Designing a nanobody against a MerR family regulator

The target is a MerR family transcriptional regulator from Bacillota, possibly just one domain of it. The binder is a nanobody whose variable loops are CDR1, CDR2 and CDR3.

Target: MRVADDKPVYNISVAADLVGVHPRTLRIYEEAGLVHPTRTPGNTRRYSQADIERLLHVRRLIEEIGVNIAGVRVILRIEERIGVSVEEWLED

Starting nanobody: DVQLVESGGGLVQPGGSLRLSCAASESVFGRSVVAWYRQGPGEQRELVAVIFSDGKAGYADSVKGRFTISRDNAKNMVYLLMSNLRPEDTAVYYCNRLGRSPWGQGTQVTVSS

This is the structural model for those sequences.
């Protein structure tokens, strides 16, 4: 059921389509430490469903809220520590 | 809190169409990113389509060109129009705000002759 949420099933092209960004943007996010896709033996990136959901959240913070990449890193770390998404606070 | 409730599922023949609805429980907004997921028998839940607050949409390859996600912010509704349905589309479909708990009960779609 939920055990497979971290299974790396999406290639970068599919992930980019789902997130609504260019594949280069996903590479930039990875380089900035916002997502950690796995690699196949052929060195092809694979994203899990959890990765996609994280990326959709990242895109919202950057494109809708206007947070820069460094700020997104801080937000994600805080969310991980306290177990609450800032999305709840953005719904005011 | 916003609660999302799925409806519109049913039994349909291959090649048929069906429109799923996702209703928000509160008059909250058009600021949320909403996604449709599906889970077939014995399978993991998979992301199918995403719609952003500005109306831009994203699709999994398996449904691109056949499914259309849309939103009506005035009614707090998100829809999934499924066309040219195949037996492999059989699943329980869920709408959700990017994997946030809790999940709704979903709506069953069965594609069978």
């Amino acid at each position: 059921m939920r055990v497979a949420d971290d299974k790396p099933v999406y290639n970068i092209s599919v992930a980019a389509d789902l997130v609504g960004v260019h594949p280069r943007t996903l590479r930039i996010y990875e380089e900035a430490g916002l997502v950690h896709p796995t690699r196949t033996p052929g060195n092809t990136r694979r994203y899990s469903q959890a990765d996609i959901e994280r990326l959709l959240h990242v895109r919202r913070l950057i494109e809708e809220i206007g947070v820069n990449i460094a700020g997104v890193r801080v937000i994600l770390r805080i969310e991980e520590r306290i177990g609450v998404s800032v999305e709840e606070w953005l719904e005011d | 809190d916003v609660q999302l409730v799925e409806s519109g599922g049913g039994l349909v023949q291959p090649g048929g169409s069906l429109r799923l609805s996702c209703a928000a429980s509160e008059s909250v907004f058009g600021r949320s990113v909403v996604a449709w997921y599906r889970q077939g028998p014995g399978e993991q839940r998979e992301l199918v389509a995403v719609i952003f607050s500005d109306g831009k949409a994203g699709y999994a390859d398996s449904v691109k060109g056949r499914f259309t996600i849309s939103r009506d912010n005035a009614k707090n509704m998100v829809y999934l129009l499924m066309s040219n349905l195949r037996p492999e589309d059989t699943a329980v479909y869920y709408c959700n705000r990017l994997g946030r708990s809790p999940w709704g009960q979903g709506t069953q779609v069965t594609v069978s002759s």

The site is largely helical. It includes the target's Asp17 to Val19, a stretch from Gln49 to Glu64, and acidic residues such as Glu79, Glu87 and Glu88, along with loop residues near the N-terminus. Numbering is sequential along each chain, not by an antibody scheme.

All structures and binding effects here are computed predictions, not measurements. Mutations are always in the binder, and each variant is built on and compared with the incumbent, the best design so far.

1. Q: Arg100 in CDR3 forms salt bridges with the target's Glu88 and Glu91. Should I expect Arg100Tyr to boost binding? A: Yes, a boost is predicted, and this becomes the incumbent. Tyrosine only grazes those glutamates, so the contacts do not explain the gain, but the salt bridges appear dispensable.

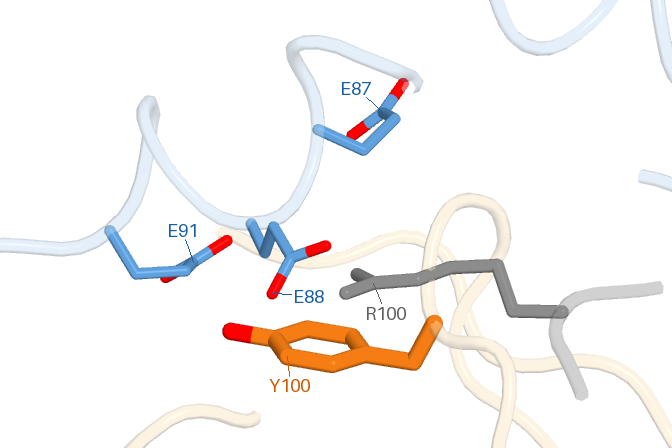
Arg100Tyr beside the target's Glu87, Glu88 and Glu91, with the old side chain gray, the new one orange and target residues blue. Throughout, dashed lines are the polar contacts of just the one model drawn; the text counts only contacts that most of the models share.

2. Q: Phe52 in CDR2 rests against the target's Val19, Leu56 and Arg59. Does Phe52Trp reduce affinity? A: Yes, predicted affinity falls, and Phe52 stays. No reliable binding pose emerges; the larger ring may fit this spot less well.

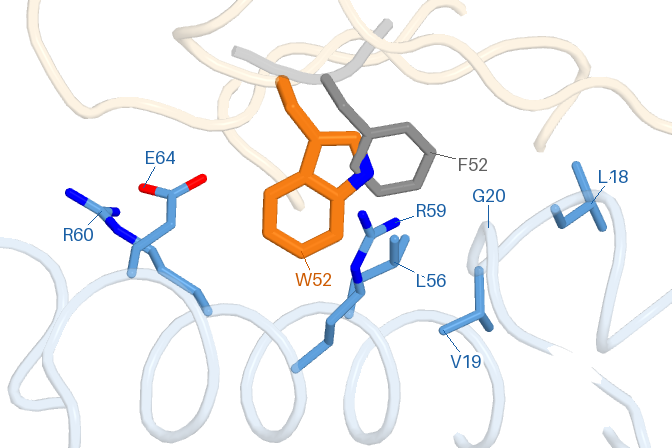
Phe52Trp with the target's Val19, Leu56, Arg59 and Glu64.

3. Q: Val33 in CDR1 brushes the target's Glu64. In CDR3, Leu98 lies against Leu56, Gly99 has no steady partner and Tyr100 grazes Glu88 and Glu91. Tell me plainly: does Val33Ile/Leu98Ile/Gly99Arg/Tyr100Met help or harm? A: It helps predicted binding, and all four carry forward. Ile33 reaches the target's Leu56 and Arg60, Ile98 keeps Leu56, and Met100 settles against Glu87 and Glu88. Arg99 leans on His57 and pairs with Glu79. Added nonpolar contact and complementary charge could both contribute, though no mutation is isolated.

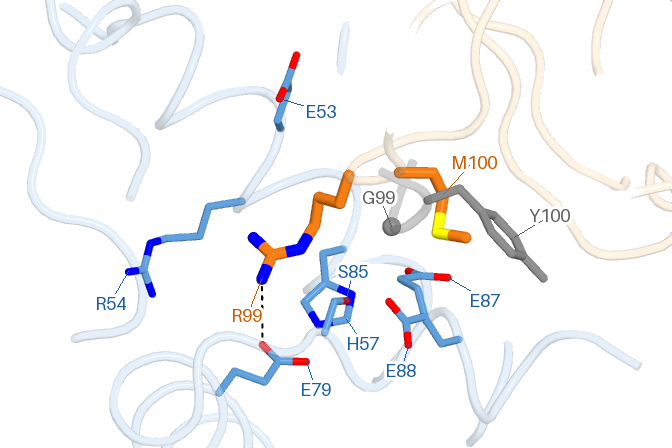
Gly99Arg/Tyr100Met with the target's His57, Glu79, Glu87 and Glu88.

4. Q: In CDR2, Ser53 hydrogen-bonds to the target's Glu64, while Gly58 skims Asp17 and Leu18. Can you tell me whether Ser53Pro/Gly58Asn damages the interface? A: No, it likely benefits binding, and both are kept. Pro53 only brushes the target's Arg60 and Glu64, but Asn58 nestles against Leu18 and hydrogen-bonds to its backbone. That bond, or a loop stiffened by proline, may outweigh the loss of Ser53's bond and of framework bonds to the target's Gln49.

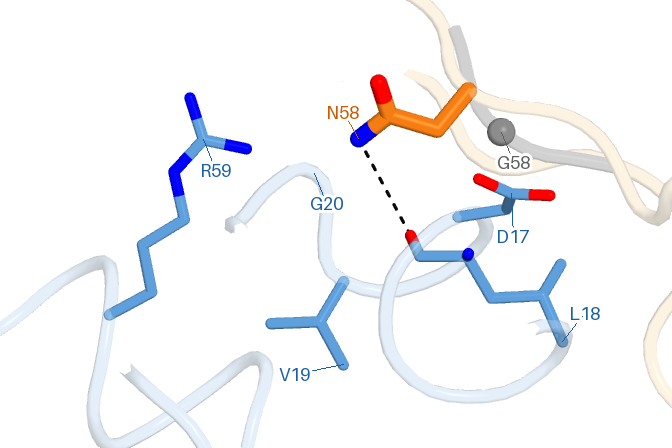
Gly58Asn with the target's Asp17, Leu18, Val19 and Gly20.

5. Q: Ile98 contacts the target's Glu53 and Leu56; Met100 touches Glu87 and Glu88 and bonds through its backbone to Arg2. How does Ile98Trp/Met100Trp look for binding? A: Very poor: predicted binding deteriorates sharply, and the incumbent stands. The variant has no dependable pose. Two bulky rings may overcrowd CDR3, though either could be responsible.

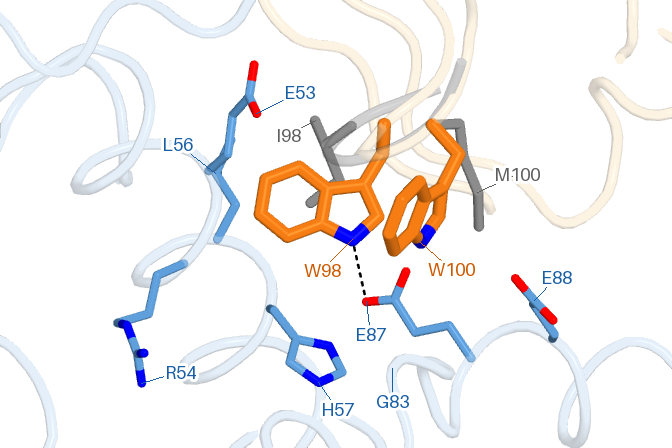
Ile98Trp/Met100Trp with the target's Glu53, Leu56, Glu87 and Glu88.

6. Q: Phe52 lies against the target's Leu56 and Arg59, and Ser101 in CDR3 grazes Arg2. Should I expect Phe52Glu/Ser101Pro to boost binding? A: No, expect a decline; neither is kept. Glu52 pairs with the target's Arg59 but gives up Leu56 and sits near the like-charged Glu64. Pro101 has no steady partner, and CDR3 loses backbone bonds to Arg2. Lost packing, repulsion or a distorted loop could each offset the salt bridge.

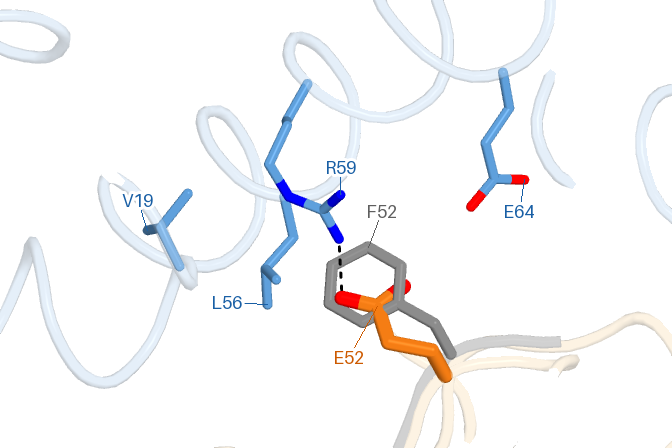
Phe52Glu with the target's Leu56, Arg59 and Glu64.

7. Q: Arg31 in CDR1 and Arg97 in CDR3 make backbone hydrogen bonds to the target's Arg60 and Arg2, respectively. Arg31 also touches Glu91, with which Arg97 forms a salt bridge. Does Arg31Ile/Arg97Asn reduce affinity? A: Yes, computed affinity drops, so both arginines stay. Neither replacement holds a steady contact. Removing positive charge may be costly against this acidic target, and the lost backbone bonds suggest the loops also move.

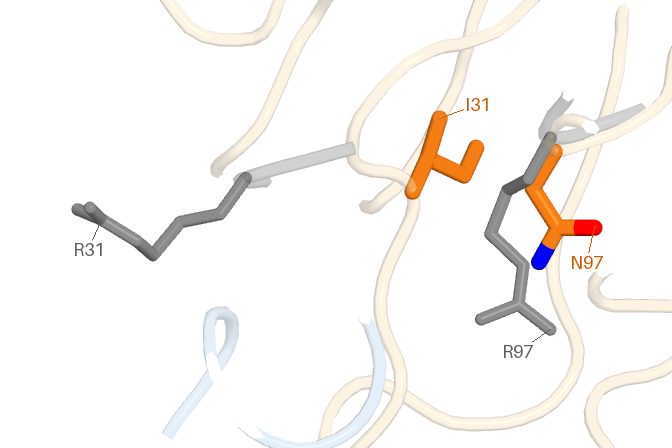
Arg31Ile/Arg97Asn, with the earlier binder laid onto the new pose and no target residue near enough to draw.

8. Q: Ser32 in CDR1 hydrogen-bonds to the target's Glu91, and Met100 contacts Arg2, Glu87 and Glu88. Plainly, does Ser32His/Met100Leu help or harm? A: It helps, by prediction, and becomes the incumbent. His32 rests on the target's Glu87, while Leu100 meets Met1 and retains the backbone bond to Arg2. The new packing may compensate for losing both Ser32's bond and Arg97's salt bridge to Glu91.

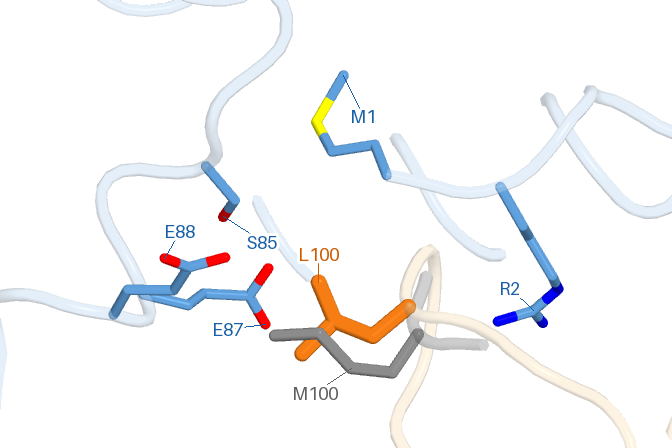
Met100Leu with the target's Met1, Arg2, Glu87 and Glu88.

9. Q: Phe29 in CDR1 has no steady partner, and Asp54 in CDR2 sits near the target's like-charged Glu64. Could you tell me whether Phe29Leu/Asp54Ser damages the interface? A: No, binding is predicted to benefit, and both carry forward. Leu29 remains unengaged, but Ser54 hydrogen-bonds to Glu64 through its side chain and backbone, and the binder's Phe52 now reaches Glu64 too. Trading repulsion for hydrogen bonding is a plausible reason, though Ser54 is not tested alone.

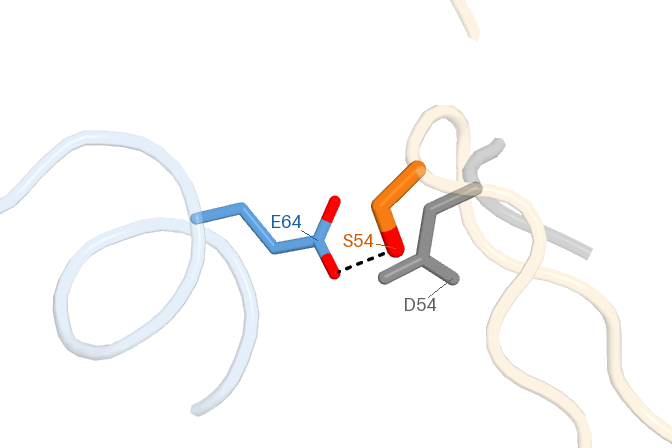
Asp54Ser beside the target's Glu64.

10. Q: Phe52 now touches the target's Leu56, Arg59, Arg60 and Glu64. How does Phe52Gly look for binding? A: Very poor, with a large predicted loss; Phe52 stays. Glycine makes no steady contact, the pose shifts, and the binder's Ser54 and His32 lose their holds on Glu64 and Glu87. The ring apparently seats the binder by covering leucine and the nonpolar stems of charged side chains.

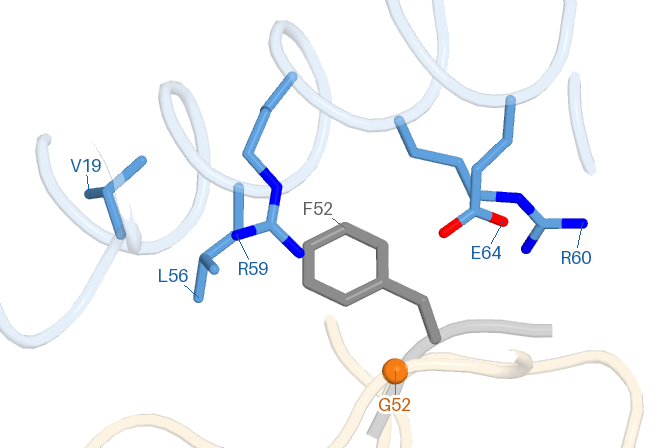
Phe52Gly with the target's Leu56, Arg59, Arg60 and Glu64.

11. Q: Ile33 lies against the target's Leu56 and Arg60, both shared with Phe52. Should I expect Ile33Val/Phe52Trp to boost binding? A: No, expect a steep decline; the incumbent remains. Trp52 keeps phenylalanine's partners, but the shorter Val33 loses Leu56 and only grazes Arg60. Thinner packing may matter, yet tryptophan also fares worse alone in variant 2, so valine cannot take all the blame.

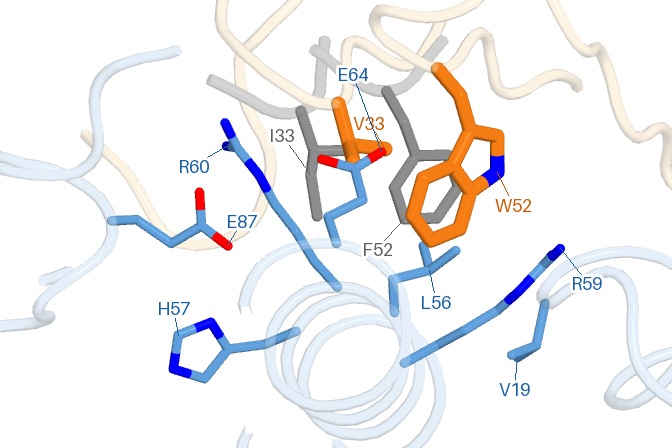
Ile33Val/Phe52Trp with the target's Leu56, Arg59, Arg60 and Glu64.

12. Q: Gly30 in CDR1 has no steady partner, Phe52 covers the target's Leu56 patch, and Ser54 bonds to Glu64. Arg99 hydrogen-bonds to the target's Arg2, Glu53 and His57 and forms salt bridges with Glu79 and Glu87. Does Gly30Lys/Phe52Trp/Ser54Arg/Arg99Asp reduce affinity? A: Yes, predicted affinity falls greatly, and none is kept. No trustworthy pose is found. Aspartate among glutamates should be repelled, but tryptophan and the other changes cloud the cause.

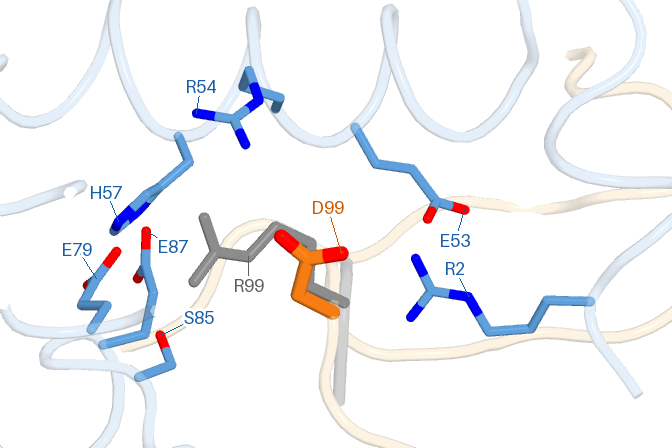
Arg99Asp with the target's Glu53, His57, Glu79 and Glu87.

13. Q: Ile98 sits against the target's Glu53, Leu56 and His57. Tell me plainly, does Ile98Phe help or harm? A: It harms predicted binding badly, so Ile98 stays. Phenylalanine keeps Glu53 and Leu56 but loses His57, and the neighboring Arg97 loses its backbone bond to the target's Arg2. This lone mutation suggests that a compact branched side chain fits better than a ring, consistent with variant 5.

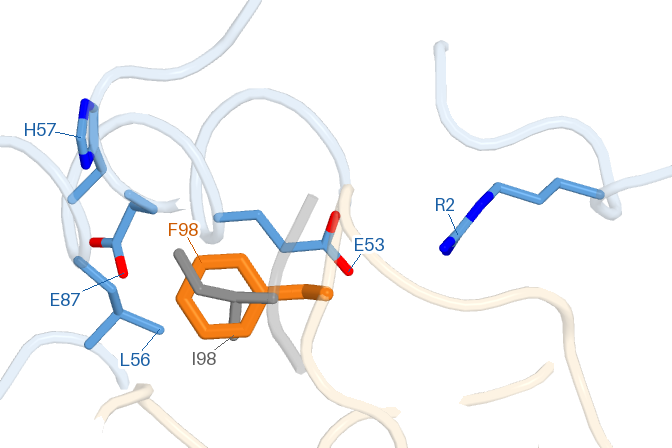
Ile98Phe with the target's Arg2, Glu53, Leu56 and His57.

14. Q: Pro53 rests on the target's Arg60, and Asn96 in CDR3 brushes Arg2. Would you be able to tell me whether Pro53Asn/Asn96Glu damages the interface? A: Yes, binding likely suffers heavily, and both are dropped. Asn53 hydrogen-bonds to Arg60, and Glu96 pairs with Arg2 but lies near the target's negative Glu53. The binder's Arg97 and Asn58 lose their bonds to Arg2 and Leu18. Repulsion or a looser CDR2 may outweigh the new polar contacts.

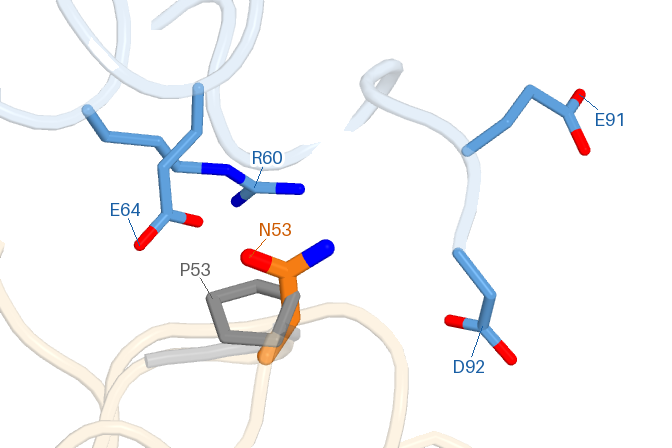
Pro53Asn with the target's Arg60 and Glu64.

15. Q: Ile33 contacts the target's Leu56 and Arg60, while Arg99's partners include His57, Glu79 and Glu87. How does Ile33Thr/Arg99Phe look for binding? A: Very poor; computed binding drops steeply, and the incumbent holds. Thr33 only skims the target's Arg60 and Glu87. Phe99 touches Met1, Glu53, Arg54, His57 and Ser85 but cannot form salt bridges. Broad contact may be no substitute for charge here, although lost packing at position 33 could also be responsible.

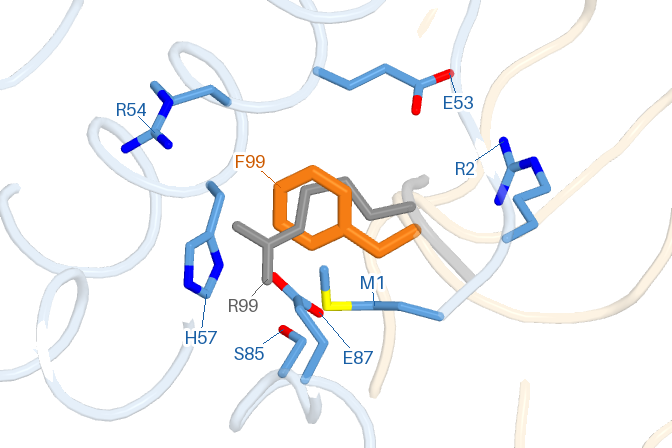
Arg99Phe with the target's Met1, Glu53, Arg54, His57 and Ser85.

16. Q: His32 touches the target's Glu87, Asn58 contacts Leu18, Gly20 and Arg59, Arg99 pairs with Glu79 and Glu87, and Ser101 grazes Arg2. Should I expect His32Lys/Asn58Tyr/Arg99Asp/Ser101Val to boost binding? A: No, expect a large decline; none is adopted. The pose is too uncertain to read. As in variant 12, charge reversal at position 99 is a suspect but is not isolated.

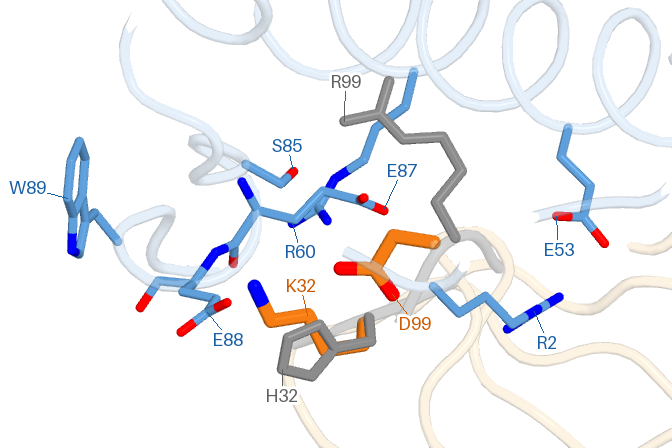
His32Lys/Arg99Asp, laid onto the earlier design's pose, with the target's Arg2, Glu53, Glu87 and Glu88.

The best design is variant 9, which has a confidently modelled interface and is predicted to bind far better than the start.

Final nanobody: DVQLVESGGGLVQPGGSLRLSCAASESVLGRHIVAWYRQGPGEQRELVAVIFPSGKANYADSVKGRFTISRDNAKNMVYLLMSNLRPEDTAVYYCNRIRLSPWGQGTQVTVSS

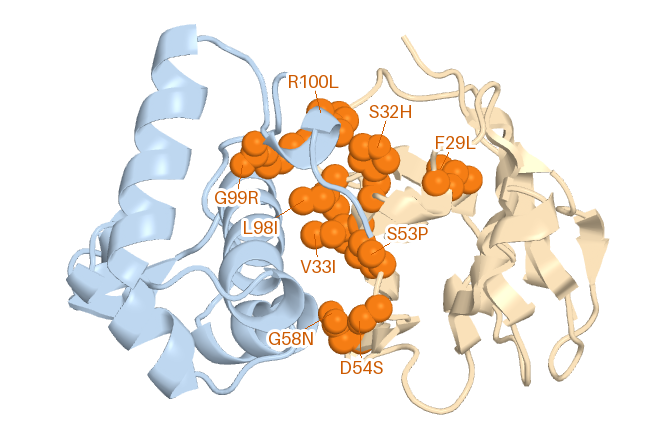
The final complex, with the target pale blue, the binder pale orange and side chains that differ from the start as orange spheres.

The predictions favor closely fitted nonpolar side chains around the target's Leu56. The firmest evidence is for the binder's Phe52 and Ile98, each tested by single mutations. Combined mutations support Ile33 and Pro53 against the target's Arg60, and Arg99 reaching Glu79 and Glu87. They also favor a small neutral hydrogen-bond donor at binder position 54 facing Glu64, Asn58 bonding to Leu18's backbone, His32 on Glu87, and Leu100 beside Met1, with CDR3's backbone bonds to Arg2 intact.

The same predictions argue against tryptophan or glycine at binder position 52 and aromatic rings at 98. More tentatively, they disfavor smaller residues at 33, removing Arg31 and Arg97 together, and acidic side chains near the target's glutamates, even where these gain a salt bridge.